# Substitutions in a nanobody against Cmr5

The target is the CRISPR type III-B/RAMP module-associated protein Cmr5 from Anaerolineaceae: MAETVTEQRSLEQKRASHAYNSILEAKQSNVKELKSVARDAPASIQSNGLGQTLAFWKSKDKNKEKEKRYWVIYNHLSSWLKDQRVFEGSDLLVWIATTASSLHYRQATAEALAYLNWYKRFAEAELPDSTKE

The starting binder is a 114-residue nanobody (VHH): QVQLQESGGGLVQAGGSLRLSCAASGSISDFVGVGWYRQAPGKQREFVAISLGELIIYAGSVKGRFTISRDNAKNTVYLQMNSLEPEDTAVYYCNVEYEGRDYWGQGTQVTVSA

Predicted structure:
């Protein structure tokens, strides 16, 4: 079915709003070096796929200062996809590994990219550059 | 196909104002989103202002000083820039989203002198 301009505009509005609020939250919490992860995220999904990118982020130790940025972006993306009912259950990566059909995985990938393009845009404008502060 | 043409840039002293215009070849009522971005030398392009239906978002560095608006009759998007600071110096780009694609103008230079 063709998506109308009004439907696409409404969805983009929701993506942008969630992403912006997520970036402001991270800024207030002073999440170290999140800007670099946000900058690279869409390209990583394009090159390596959604599942591989998420597995890499989740492999990081959330208790280490520089590594918590990966859990931050994982949680923001998961929150958005859950709000949009893209996946079910308690964990996005588990759903991909155990439940997602090929169709739903591709839909999740497309939605993740659309959301993370906004996330990247807002990160570029709002978050500090790393290490050189 | 959408073609965008920015205008209104120039040299202005700190504290001054400029209004940027972006003329579009398509009807702006058909665009999903419209926005202004900027790129300073040696930096990544960053959002300045975005209008998505009823939602308007400004970058924190320009909030309260800049205003995005549309004029559907003139098929033009505007960025009113007040209280300009040297840090606002950049090439400013208009962006629209139409039929799943982003379209960009060529950019207009804004230079704010101390």
């Amino acid at each position: 079915m063709a998506e109308t301009v009004t439907e696409q505009r409404s969805l983009e509005q929701k993506r942008a709003s969630h992403a912006y609020n997520s970036i402001l939250e991270a800024k207030q919490s002073n999440v170290k070096e999140l800007k670099s992860v946000a900058r690279d995220a869409p390209a990583s999904i394009q090159s390596n796929g959604l599942g591989q990118t998420l597995a890499f982020w989740k492999s990081k130790d959330k208790n280490k200062e520089k590594e918590k940025r990966y859990w931050v972006i994982y949680n923001h993306l998961s929150s958005w996809l859950k709000d949009q009912r893209v996946f079910e259950g308690s964990d996005l990566l588990v759903w991909i590994a155990t439940t997602a059909s090929s169709l739903h995985y591709r839909q999740a990938t497309a939605e993740a990219l659309a959301y993370l393009n906004w996330y990247k845009r807002f990160a570029e404008a709002e978050l500090p550059d790393s290490t050189k502060e | 196909q959408v073609q965008l043409q920015e205008s209104g840039g120039g040299l202005v002293q700190a504290g001054g104002s400029l209004r940027l215009s972006c003329a579009a070849s398509g009807s702006i009522s058909d665009f999903v989103g419209v926005g202004w971005y900027r790129q300073a030398p040696g930096k990544q392009r960053e959002f300045v202002a975005i209008s998505l239906g009823e939602l308007i978002i400004y970058a924190g560095s320009v909030k309260g000083r800049f205003t995005i608006s549309r004029d559907n009759a003139k098929n033009t998007v505007y960025l009113q820039m007040n209280s300009l600071e040297p840090e606002d110096t950049a090439v400013y780009y208009c962006n629209v989203e139409y039929e799943g694609r982003d379209y960009w103008g060529q950019g207009t230079q804004v230079t704010v002198s101390a």

Numbering is sequential along each chain rather than following an antibody scheme. The site on Cmr5 is helical, with V5, Q8, R9, E12, Q13, A16, S17 and Y20 coming from near the N-terminus, and W118, R121, F122, E124, A125 and E126 from near the C-terminus. The nanobody meets it with its CDR loops and part of its framework.

All structures and binding effects here are model predictions, so experiments could show something different. Each design is made from, and compared with, the best one so far, called the template.

## 1. Y58L

Y58L, in CDR2, is expected to hurt. The binder's Y58 makes a backbone hydrogen bond to target Y20, whereas the leucine variant has no reliable predicted binding mode. Such a bond need not depend on the side chain, so the contact alone doesn't explain the loss.

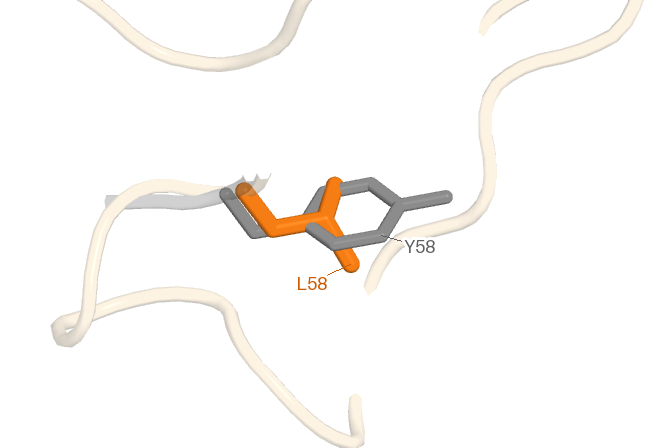
Y58L is laid onto the earlier pose, with the old side chain gray and the new one orange; target residues, blue elsewhere, are too distant to draw. In every panel, a dashed line is a polar contact in that particular model; the description keeps to bonds found in a majority of the models.

## 2. F31Y

With F31Y in CDR1, the nanobody is expected to be a weaker binder. F31 has a backbone hydrogen bond to target R9. Tyrosine adds only a hydroxyl, yet the variant cannot be placed on Cmr5 with confidence, and the contacts give no clear reason.

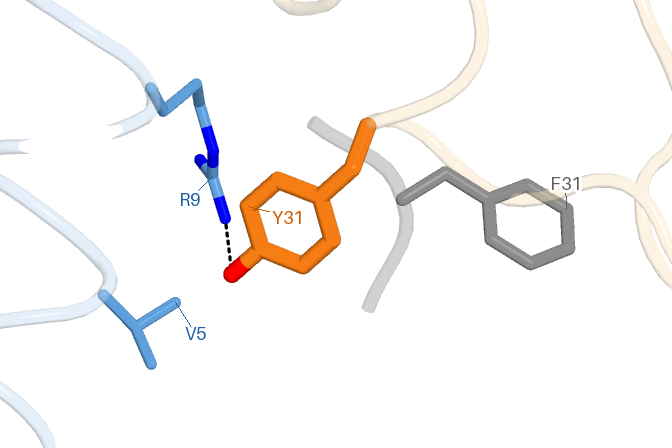
F31Y is shown with target V5 and R9.

## 3. I57W

The CDR2 substitution I57W is expected to hurt. I57 sits against target A16, Y20 and F122, a hydrophobic patch spanning both parts of the site. Tryptophan is also hydrophobic but may be too bulky here, although its placement is too uncertain to show that.

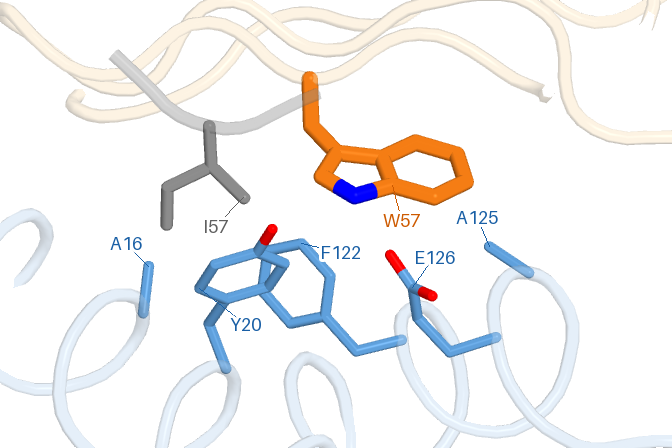
I57W appears among target A16, Y20, F122, A125 and E126.

## 4. G53F

G53F, in CDR2, gives what is expected to be a weaker binder, so the starting sequence remains the template. G53 only grazes target R9 and Q13, and with phenylalanine no convincing complex emerges. The loop may need glycine's small size or the unusual backbone angles it allows.

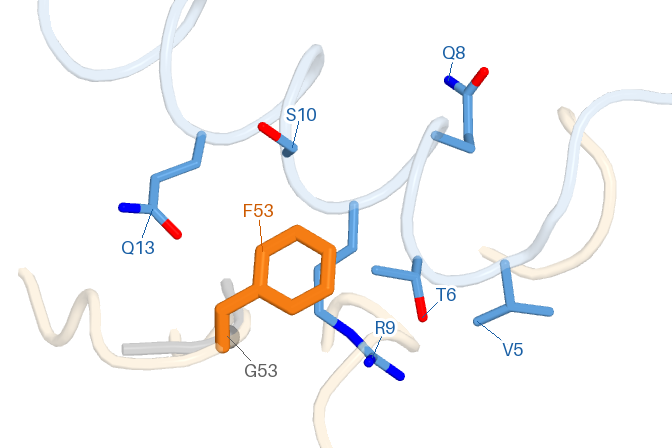
G53F is overlaid on the earlier pose near target residues including V5, Q8, R9 and Q13.

## 5. L52I

L52I, in CDR2, is expected to help a great deal, and this design becomes the template. Isoleucine rests against the same target residues as leucine: E12, Q13 and W118. Nearby, the binder's L55 gains packing against target A16.

Both side chains offer the same amount of hydrocarbon to the tryptophan ring and the aliphatic stems of E12 and Q13, but isoleucine branches closer to the backbone. That shape plausibly seats CDR2 better against the helix, which would account for a neighbour gaining contact.

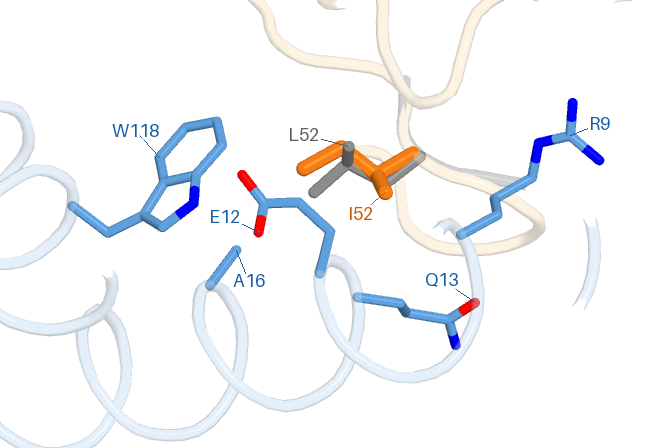
L52I is shown with target R9, E12, Q13, A16 and W118.

## 6. V32E + L55N

Combining V32E in CDR1 with L55N in CDR2 is expected to hurt badly. In the template, V32 lies against target Q8, R9 and E12, while L55 covers target Q13, A16 and S17. The variant has no dependable pose. Both substitutions make a hydrophobic contact residue polar, and the new glutamate could repel target E12, but this design cannot separate their effects.

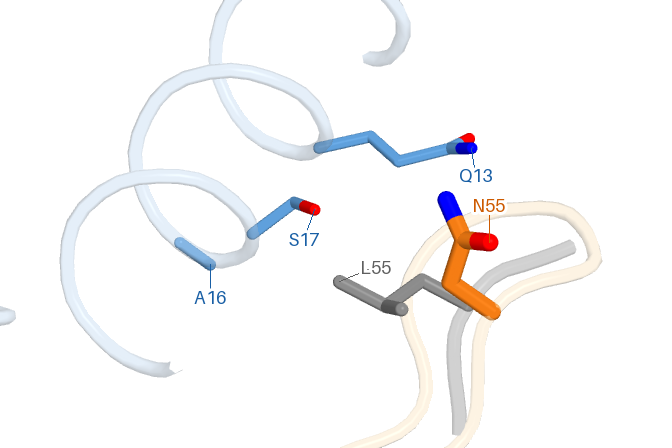
L55N from this pair is laid onto the earlier pose beside target Q13, A16 and S17.

## 7. A59R

A much weaker binder is expected from A59R, at the end of CDR2. A59 just brushes target A125 and E126. Arginine could in principle pair with that glutamate, but the complex is no longer predicted with confidence. Its length or charge may fit poorly here, and a nearby opposite charge doesn't guarantee a salt bridge.

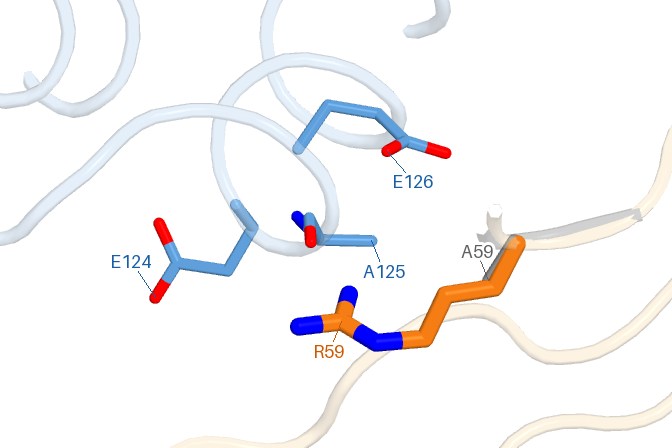
A59R is overlaid on the earlier pose with target E124, A125 and E126.

## 8. I52T + E54Y

Together, the CDR2 substitutions I52T + E54Y are expected to hurt severely. The template's I52 packs against target E12, Q13 and W118, and its E54 has a backbone hydrogen bond to target Q13. The variant's contacts can't be read reliably. Threonine keeps isoleucine's branching but is smaller and polar, which may weaken the packing, though the tyrosine could also be responsible.

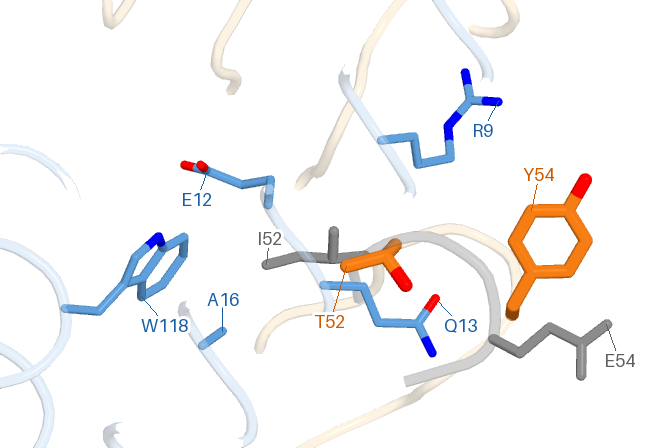
I52T + E54Y is laid onto the earlier pose near target R9, E12, Q13, A16 and W118.

## 9. L55N

On its own, L55N is expected to make a far weaker binder. Leucine lies across target Q13, A16 and S17, whereas the asparagine variant finds no well-defined placement. A polar amide is probably a poor partner for the A16 methyl group. This substitution could be enough to explain design 6, leaving the effect of V32E unknown.

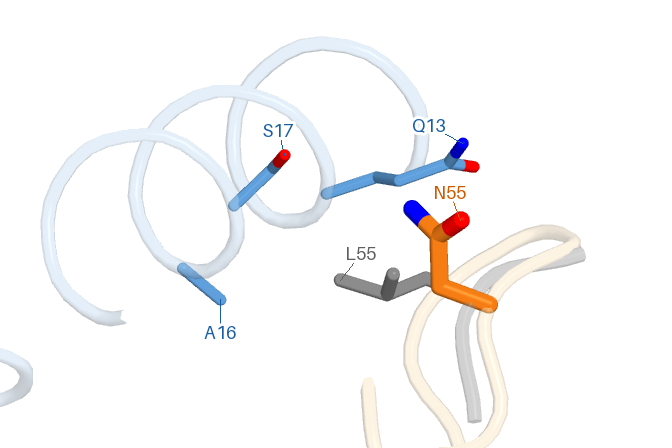
L55N alone is overlaid on the earlier pose with target Q13, A16 and S17.

## 10. G53Y

G53Y is expected to hurt a lot. Glycine's light contact with target R9 and Q13 gives way to an uncertain complex, as it did with phenylalanine. Adding a hydrogen-bonding hydroxyl to the ring apparently doesn't make up for its bulk or for the loss of glycine's flexibility.

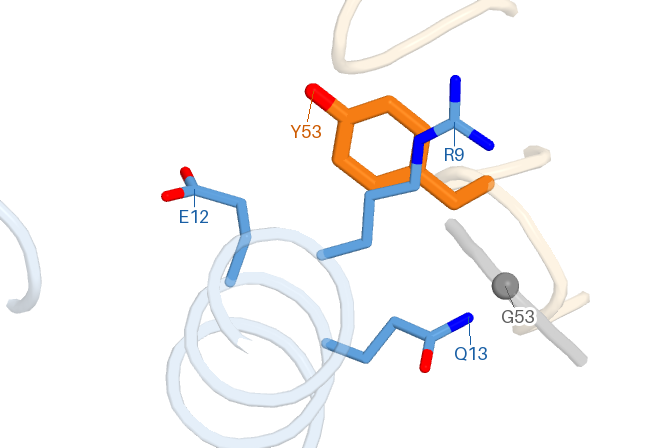
G53Y appears beside target R9, E12 and Q13.

## 11. S29T + Y58E

With S29T in CDR1 and Y58E in CDR2, the design is expected to be a stronger binder, and both join L52I in the template. S29 has a backbone hydrogen bond to target R9, while T29 makes no consistent target contact in this model. Binder position 58 only skims target Y20 and E126, both before and after.

These contacts don't explain the gain, and neither substitution can be credited alone. An indirect effect on loop shape or overall charge is possible.

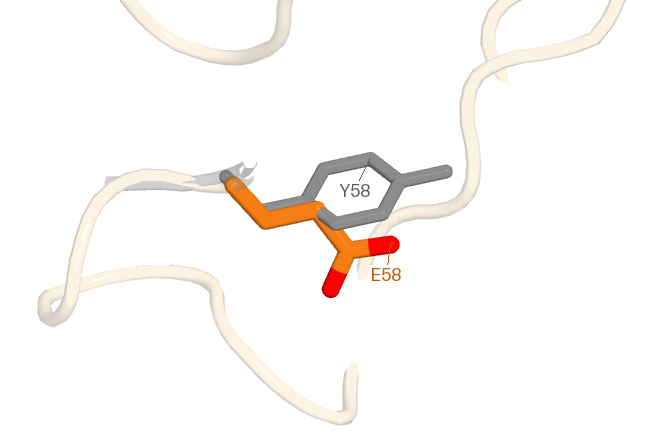
Y58E from this pair is shown with no target residue close enough to draw.

## 12. G53W

Putting tryptophan into CDR2 with G53W is expected to weaken binding sharply. G53 still sits at the fringe of target R9 and Q13, and the variant yields no trustworthy pose. Phenylalanine, tyrosine and tryptophan all fare poorly, suggesting that sparse contact here doesn't mean room for a ring.

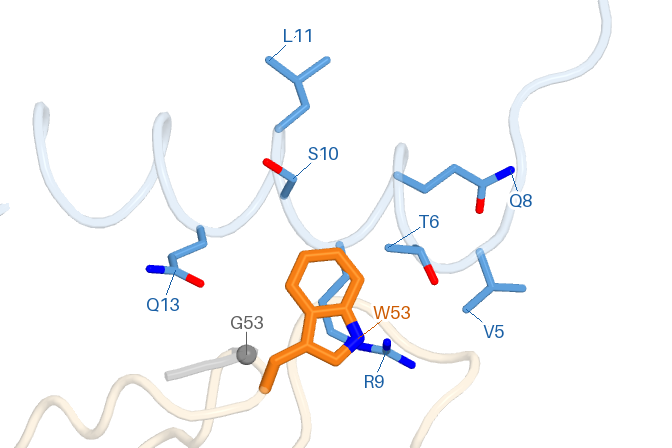
G53W is laid onto the earlier pose near target residues including V5, Q8, R9 and Q13.

## 13. D30E

D30E, in CDR1, is expected to leave binding about unchanged and is not carried forward. Either side chain makes only marginal contact with target V5 and R9. Keeping the charge and adding a methylene probably matters little at the rim of the interface.

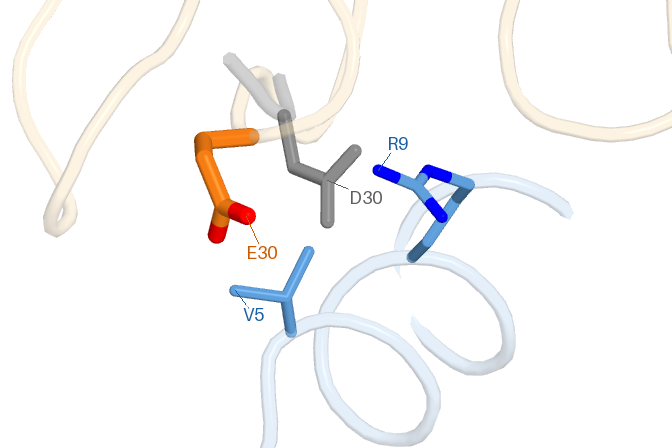
D30E is shown with target V5 and R9.

## 14. I50R

The CDR2 variant I50R is expected to be a much weaker binder. I50 nestles against the aromatic rings of target W118 and F122, while the arginine variant has no clear binding mode. It would likely put a long, charged side chain into a hydrophobic patch, close to the positive charge of target R121.

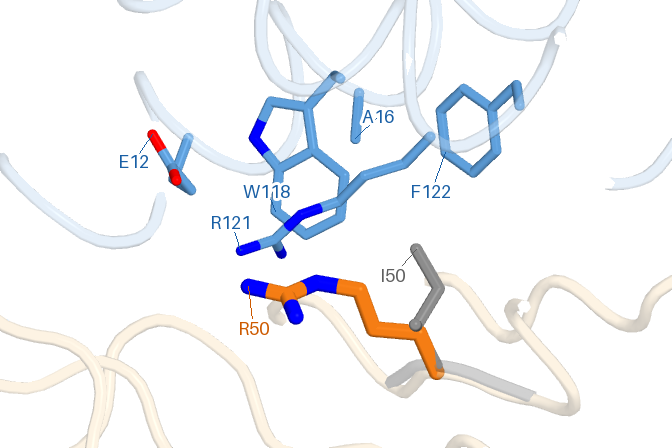
I50R is overlaid on the earlier pose among target E12, A16, W118, R121 and F122.

## 15. F31L

F31L, in CDR1, is expected to hurt considerably. The backbone hydrogen bond to target R9 fades to a glancing contact. CDR2 suffers too: the binder's E54 loses its backbone hydrogen bond to target Q13, and L55 loses its packing against target A16.

These wider losses suggest that phenylalanine helps organize both loops. Taken with F31Y, the position seems to prefer an aromatic ring without a polar tip.

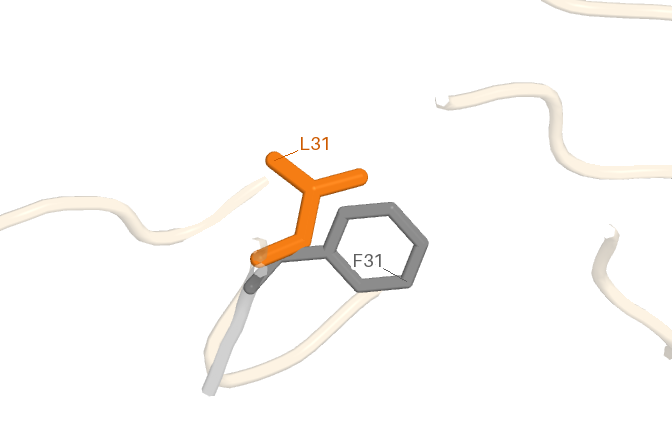
F31L is shown with no target residue near enough to draw.

## 16. A59Q

A59Q, in CDR2, is expected to help and is carried into the template. Alanine hardly reaches target A125 and E126, whereas glutamine packs against A125. Its extra length probably closes a small gap. Since arginine is expected to hurt here, a neutral side chain of moderate reach appears to be the better fit.

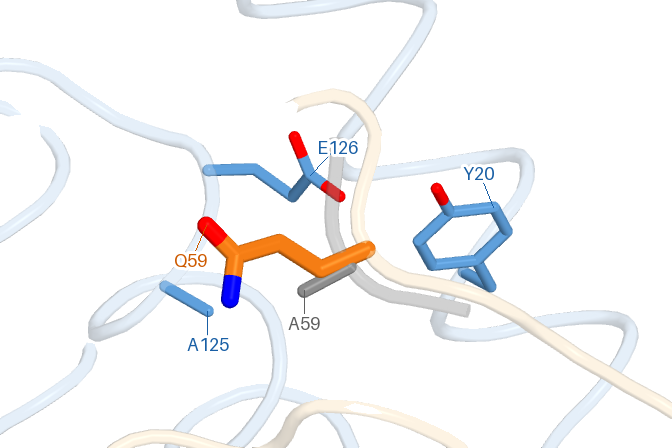
A59Q appears with target Y20, A125 and E126.

## 17. L55Y

A far weaker binder is expected with L55Y. Leucine's packing against target Q13, A16 and S17 has no reliable counterpart in the variant, whose pose is uncertain. With both asparagine and tyrosine disfavored, this stretch of helix seems to suit a medium-sized aliphatic side chain.

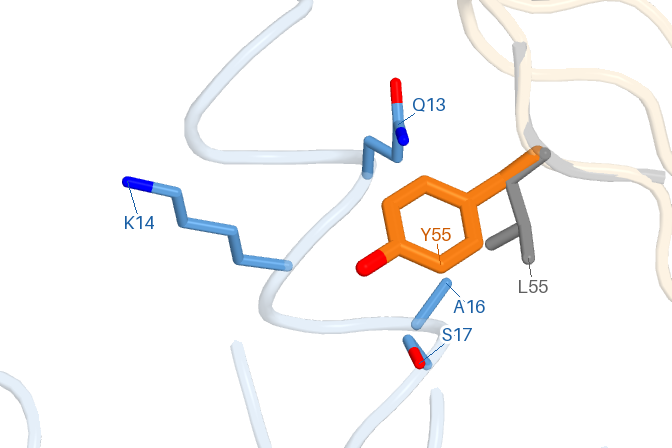
L55Y is laid onto the earlier pose beside target Q13, K14, A16 and S17.

## 18. I52N

I52N is expected to hurt greatly. Isoleucine fits against target E12, Q13 and W118, but the asparagine variant cannot be positioned with confidence. Burying an amide against tryptophan would cost it hydrogen bonds to water, a likely penalty that is also consistent with the threonine-containing design 8.

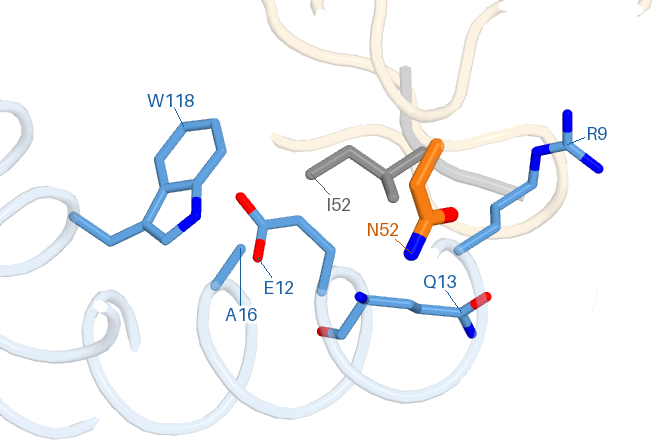
I52N is overlaid on the earlier pose with target R9, E12, Q13, A16 and W118.

## The resulting nanobody

The best design overall is design 16, which carries S29T + L52I + Y58E + A59Q and is expected to be a much stronger binder than the starting nanobody.

Its sequence is: QVQLQESGGGLVQAGGSLRLSCAASGSITDFVGVGWYRQAPGKQREFVAISIGELIIEQGSVKGRFTISRDNAKNTVYLQMNSLEPEDTAVYYCNVEYEGRDYWGQGTQVTVSA

Its interface is predicted with confidence. In this model, the binder's T29 and E58 make backbone hydrogen bonds to target R9 and Y20, respectively. Neither bond is evident in design 11, so these edge contacts deserve some caution.

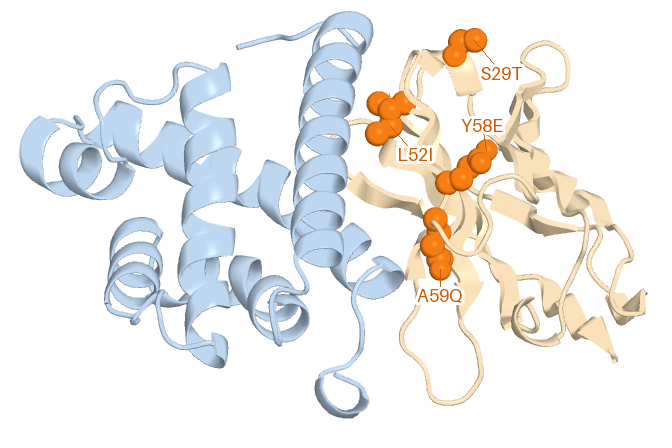
The whole final complex is shown with the target pale blue, the binder pale orange and the side chains that differ from the start as orange spheres.

## What Cmr5 wants from a binder

The predictions favor compact aliphatic side chains across the binder's CDR2: I50 against target W118 and F122, I52 against E12, Q13 and W118, L55 against Q13, A16 and S17, and I57 against Y20 and F122. Shape matters as well as hydrophobicity, with isoleucine strongly preferred to leucine at 52. Around this core, they favor phenylalanine at binder position 31, glycine at 53 and glutamine at 59.

The modelled interface also uses binder positions that were never varied. Y37 and D102 hold target R121 through a hydrogen bond and a salt bridge, respectively, and F47 covers target Y20, F122 and A125. The binder's E97 sits near the like-charged target E12, but replacing it is untested.

The predictions argue against polar or charged replacements in the aliphatic core, aromatic rings at binder positions 53, 55 and 57, leucine or tyrosine at 31, leucine at 58, and arginine at 59. They favor keeping the hydrophobic core and making modest adjustments to side-chain shape and reach.